# Recognizing acidic helices and a greasy loop with a nanobody

A surface rich in carboxylates is costly to cover, because each buried charge needs partners to replace its water. The site considered here, on a core-binding (CB) domain-containing protein from Streptomyces, sets acidic helices beside a loop of leucine and valine. A binder has to accommodate both kinds of chemistry.

The target sequence, possibly one domain of the protein: MIADPHRPLPDDAYASAPTICQELCLIAEATDSRPSDVSKDREFRLRKAALLDRVALRELAHGDARAAADADEAATVAAEWLIEYDIRHRGLSRKGQDLVLSEDYRNYVRTEYLAWIRSQAA

The starting nanobody: QVQLQESGGGLVEAGGSLRLSCLGSGLPVSRYNMGWFRQAPGKEREFVASIGLSGGITNYADSVKGRFTISRDNAKNTVYLQMSSLKPEDTAVYYCAGSRTSTAMVWGQGTQVTVSS

Predicted starting complex, target first:
């Protein structure tokens, strides 16, 4: 099936991502050393939202209902954090009415992450 | 499991106002992206409004922007839809819904809103 560009499959969006462990370490280190700077950094918000989305997908696959629910909440909050930033500072990459429910927020992160990875290659 | 129950529907004259409430039970609605949808007779269910977990993201269908306001009160486990400047075209059954990623949406039973001309 041809992927919807507004709904990329997680495996496709994250194909070039560092391992979850690598990203966890990098995000924790950045948060500890420069906490106010990272909150203003769009790239940091995007990477954290993508990381938490990947963790939530992994926890869902593991089948622990409580861990999956907690990871899902964290991923959704991080996605909202990125979207709020983009509303205030950049305009959204797509219309706001396409962001109806939490799955739409997670798809926004995947789309933005894939675009960001591609911009790094250029 | 979260169960959702709408209230506040009824008959109102055009130009009037109503406030719909959606009470959650079983799980806190604070963990859900919450929304309102409506279905008029013979039409497909359509999006009306949504509010994110943080409350900082709200979205509205173009047909209701400026007239409807979604809000949440997590302490009361309730989501609201304040409707004003109502039109006969707003006549529908209104459904509250909650979503979490990778799970089926939770739907309420619906409340009828009828706007008379």
């Amino acid at each position: 099936m041809i992927a919807d560009p507004h709904r990329p499959l997680p495996d496709d969006a994250y194909a070039s991502a560092p391992t979850i462990c690598q990203e966890l370490c990098l995000i924790a280190e950045a948060t500890d050393s420069r906490p106010s700077d990272v909150s203003k950094d769009r790239e940091f918000r995007l990477r954290k939202a993508a990381l938490l989305d990947r963790v939530a997908l992994r926890e869902l696959a593991h089948g622990d209902a409580r861990a999956a629910a907690d990871a899902d909440e964290a991923a959704t909050v991080a996605a909202e954090w990125l979207i709020e930033y983009d509303i205030r500072h950049r305009g959204l990459s797509r219309k706001g009415q396409d962001l109806v429910l939490s799955e739409d927020y997670r798809n926004y992160v995947r789309t933005e992450y894939l675009a960001w990875i591609r911009s790094q290659a250029a | 499991q979260v169960q959702l129950q709408e209230s506040g529907g009824g008959l109102v004259e055009a130009g009037g106002s109503l406030r719909l409430s959606c009470l959650g039970s079983g799980l806190p609605v604070s963990r859900y992206n919450m929304g309102w949808f409506r279905q008029a007779p013979g039409k497909e269910r359509e999006f009306v409004a949504s509010i994110g977990l943080s409350g900082g993201i709200t979205n509205y269908a173009d047909s209701v922007k400026g007239r409807f306001t979604i809000s949440r009160d997590n302490a009361k486990n309730t989501v609201y839809l304040q409707m004003s400047s109502l039109k006969p075209e707003d006549t529908a059954v209104y459904y509250c819904a909650g979503s979490r990623t990778s799970t089926a949406m939770v739907w309420g039973q619906g409340t009828q809103v009828t706007v008379s001309s």

All structures and binding outcomes here are computed predictions, not measurements. Numbering runs sequentially along each chain, without an antibody scheme. Each mutant is made from and compared with the incumbent, the best design so far.

## Around the target's loop

N33D+G56A is predicted to bind far worse than the starting design. In CDR1, N33 rests against target L101 and S102 and hydrogen-bonds to target Y105, while G56 in CDR2 grazes target E84. The mutant has no reliable pose. An added carboxylate may be unwelcome on this acidic surface, but the two replacements cannot be separated.

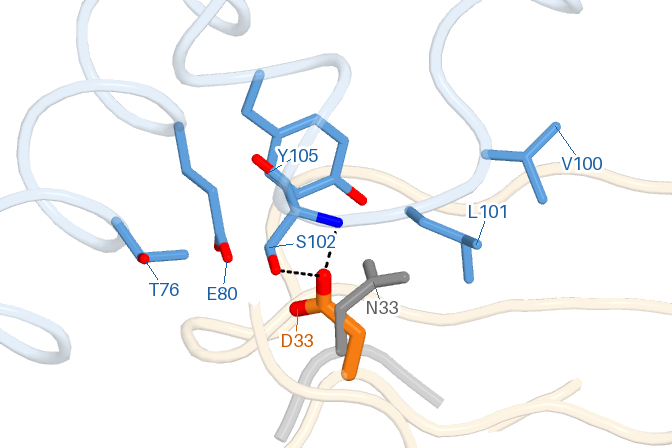
N33D beside target L101, S102 and Y105, with the old side chain gray, the new one orange and target residues blue. Only one of the repeated predictions is pictured each time, with dashes for its possible hydrogen bonds; the description keeps to bonds found in a majority of the models.

With N33V+R100N+S102I, predicted affinity decreases sharply. Valine lacks the amide that bonds to target Y105. In CDR3, R100 and S102 make only glancing contact, the former with target A69, D72 and S102, the latter with target L60. No dependable complex emerges to show which change matters.

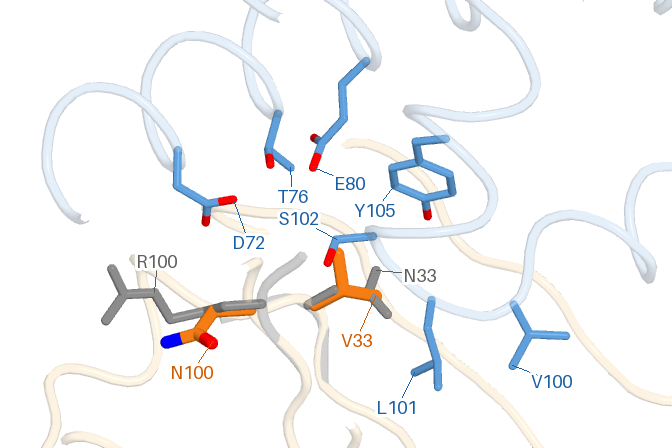
N33V and R100N laid onto the incumbent's pose, near target D72, S102 and Y105.

S50D+S54V+S102L is predicted to destabilize the complex greatly. Binder S50 hydrogen-bonds to the backbone of target V100, and binder S54 to target E80 and E84. The new contacts are uncertain, but losing these hydroxyl donors is a plausible cost.

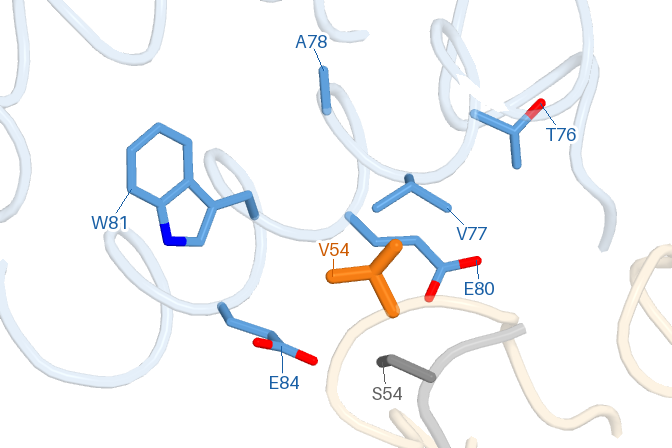
S54V laid onto the incumbent's pose, near target V77, E80 and E84.

G56D+S99G is predicted to bind much more weakly, and cannot be placed with confidence. Glycine removes the side chain of binder S99, which touches target L101 and bonds to target S102. The aspartate may also be repelled by target E84.

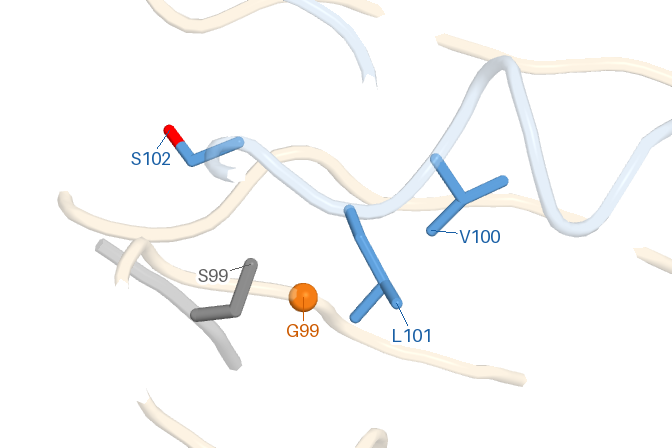
S99G beside target V100, L101 and S102.

N33V+S102I+M105P is predicted to bind far better and becomes the incumbent. Binder V33 gives up the hydrogen bond but lies against target L101, S102 and Y105. Binder I102 settles against target L60, A69 and D72, where serine hardly reached, and P105 keeps methionine's contact with target L101. Framework F37 also meets that leucine, although binder T101 loses a hydrogen bond to target S102.

Greater nonpolar burial probably helps. Yet N33V and S102I fared badly alongside R100N with M105 unchanged, so context matters. Proline may shape CDR3 favorably, though the contacts do not establish this.

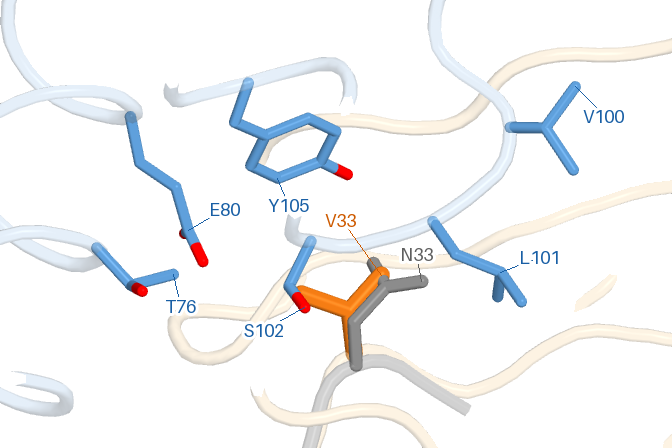
N33V beside target L101, S102 and Y105.

## Along the acidic helices

Predicted affinity increases with G56I+T101N, and both replacements are carried forward. Binder I56 leans on target E84, which glycine only brushed. Binder T101 hydrogen-bonded to target D72, S102 and R106; N101 keeps these partners and adds a bond to target E103. Elsewhere, binder I102 reaches target A68, while binder S99 loses a bond to target S102. The gain could come from the added packing or from an amide that both donates and accepts hydrogen bonds.

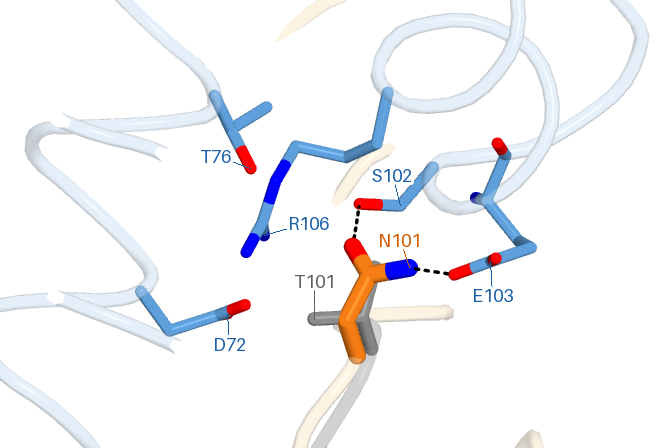
T101N among target D72, S102, E103 and R106.

R31K+L53E+R100M is predicted to bind far worse. In the incumbent, R31 forms a salt bridge with target E73, L53 rests on target T76 with its backbone bonded to target E80, and R100 is peripheral. The mutant's pose is unresolved. Lysine preserves the charge at 31, but adding glutamate and removing R100 make the binder more negative, which probably suits these helices poorly.

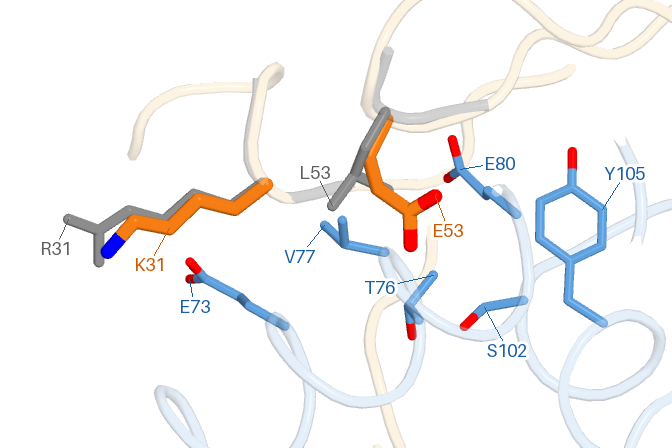
L53E and R31K laid onto the incumbent's pose, facing target E73, T76 and E80.

I57F+I102V brings a large decrease in predicted affinity. Binder I57 fits against target E80 and I83, and binder I102 against target L60, A68, A69 and D72. Both replacements remain hydrophobic, yet no convincing pose results. Shape may matter here: the ring could be too bulky, or the valine too short.

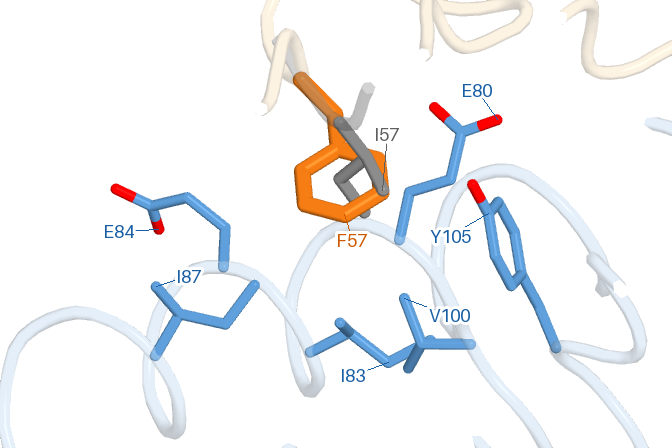
I57F beside target E80, I83, E84 and Y105.

G52K+L53K is predicted to destabilize the complex severely, leaving its geometry uncertain. Binder G52 sits at the edge of contact with target E80 and Y105, where lysine may not fit, and L53K removes the leucine covering target T76. Positive charge alone appears insufficient, even opposite acids.

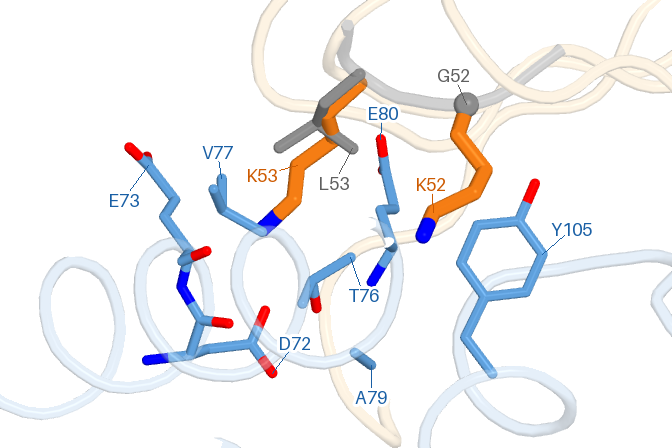
G52K and L53K laid onto the incumbent's pose, near target T76, E80 and Y105.

## Across the loop and its flanking helices

R31I+S50R+S99T is predicted to bind much more weakly. Isoleucine cannot keep the salt bridge to target E73. Binder S50 bonds to the backbone of target L99 and V100, and binder S99 to that of target S102. Larger residues may crowd these close approaches, although there is no trustworthy pose to confirm it.

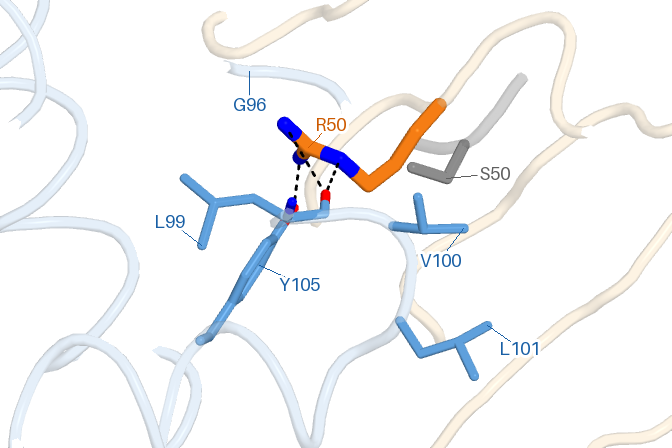
S50R beside target L99, V100 and L101.

For G35F+L53Y+I102W, predicted affinity falls steeply. Binder G35 has no steady target contact, whereas L53 and I102 already fit against the target's helices. The aromatic rings may overfill those sites or disturb the nanobody itself; their contacts cannot be assigned.

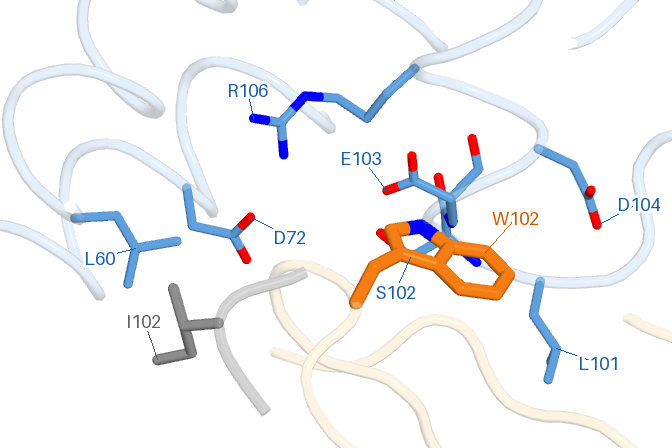
I102W laid onto the incumbent's pose, near target L60, D72 and R106.

V33Y+L53K is predicted to bind far worse, with no settled arrangement. Tyrosine may be too large for valine's place against target L101, S102 and Y105, and lysine again replaces the leucine on target T76. Either could be responsible.

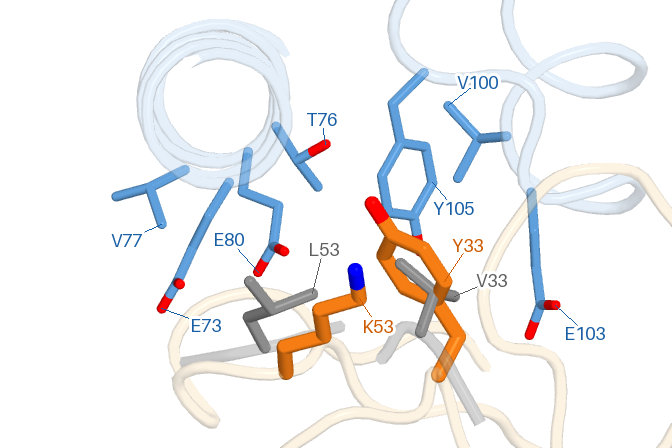
V33Y and L53K near target T76, E80 and Y105.

## The helical face around target E80

R31I+G52L+S54G is predicted to destabilize the complex greatly. It removes the charge paired with target E73 and the hydroxyl bonded to target E80, while adding bulk at binder position 52. Without a credible pose, these possible costs cannot be ranked.

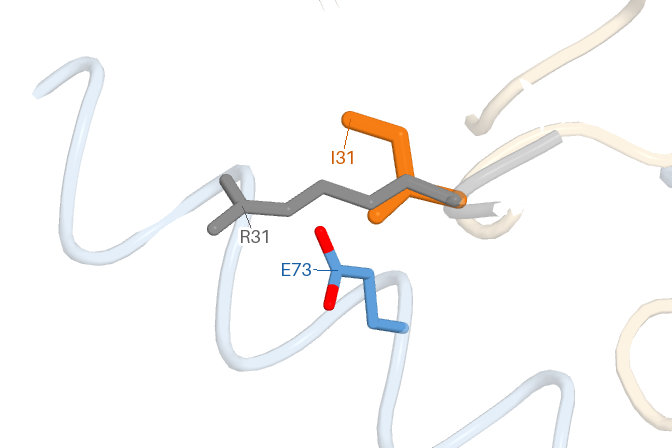
R31I laid onto the incumbent's pose, opposite target E73.

R31F+G52S is predicted to bind much more weakly. Binder S52 gains a hydrogen bond to target E80 and presses against target E80 and Y105. However, binder F31 only skims target E73, the pose shifts, and binder N59 leaves target G96. The lost salt bridge or the displacement seems to outweigh the new bond.

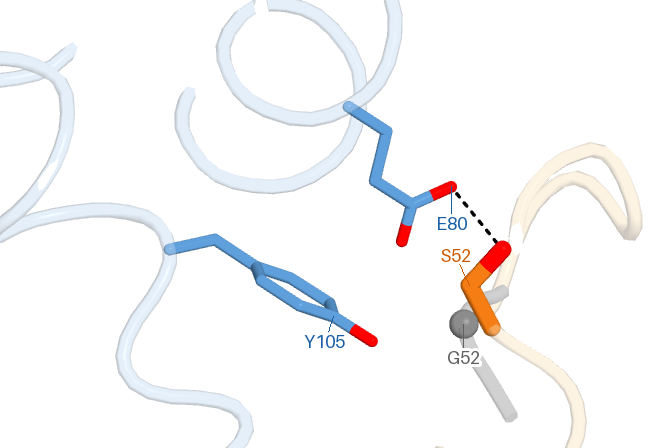
G52S beside target E80 and Y105.

S54T+R100N is predicted to bind more tightly and takes over as incumbent. Binder T54 retains serine's hydrogen bonds to target E80 and adds packing against target V77, while binder N100 remains marginal. Binder R31 gains a bond to the backbone of target A69, although bonds from binder S50 to target V100 and from binder N101 to target R106 disappear. Threonine's extra methyl group is a reasonable explanation, but it is not tested alone.

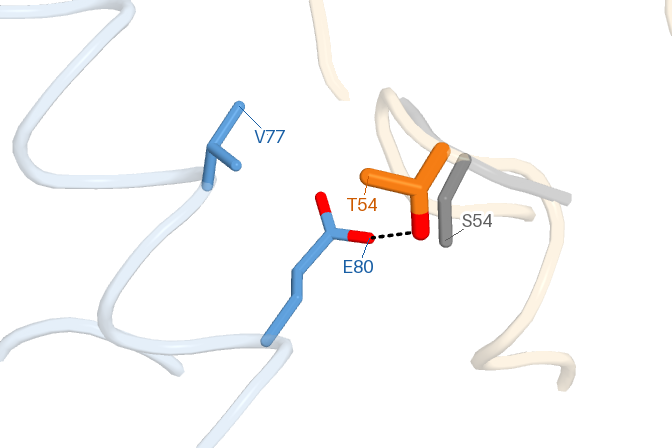
S54T beside target V77 and E80.

With I57V+I102E, predicted affinity decreases greatly, and no pose is secure. Valine shortens a side chain that contacts target E80, I83, E84 and Y105. Glutamate would bring a charge against target L60, A68 and A69, next to target D72, probably incurring both desolvation and repulsion.

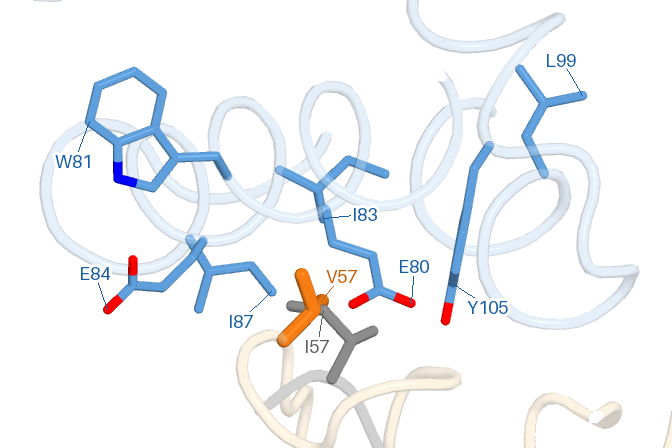
I57V beside target E80, I83, E84 and Y105.

## The interface as a whole

The best design overall is N33V+S54T+G56I+R100N+T101N+S102I+M105P. It has a confidently modelled interface and is predicted to bind far better than the starting nanobody.

Its sequence: QVQLQESGGGLVEAGGSLRLSCLGSGLPVSRYVMGWFRQAPGKEREFVASIGLTGIITNYADSVKGRFTISRDNAKNTVYLQMSSLKPEDTAVYYCAGSNNITAPVWGQGTQVTVSS

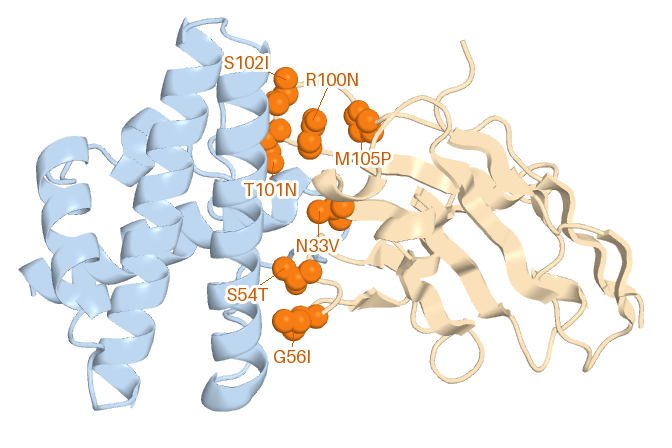
The final complex, with the target pale blue, the binder pale orange and side chains that differ from the start as orange spheres.

The predictions favor aliphatic side chains of moderate size: binder V33 against target L101 and Y105, L53 against target T76 and V77, I56 and I57 around target E84, and I102 on the patch at target L60, A68 and A69. Framework F37 and F47 cover target V100.

They also favor well-placed polar groups. Binder R31 pairs with target D70 and E73, T54 offers a hydroxyl to target E80, and N101 bonds to target D72 and S102. The binder's small S50 and S99 reach the target backbone, and G52 allows a backbone bond to target Y105.

The predictions disfavor mutants that add acids at the interface, lose R31, or put long or aromatic side chains at these closely fitted positions. Because every replacement is made in combination, these preferences are inferences about a cooperating surface, and a residue that suits one background may not suit another.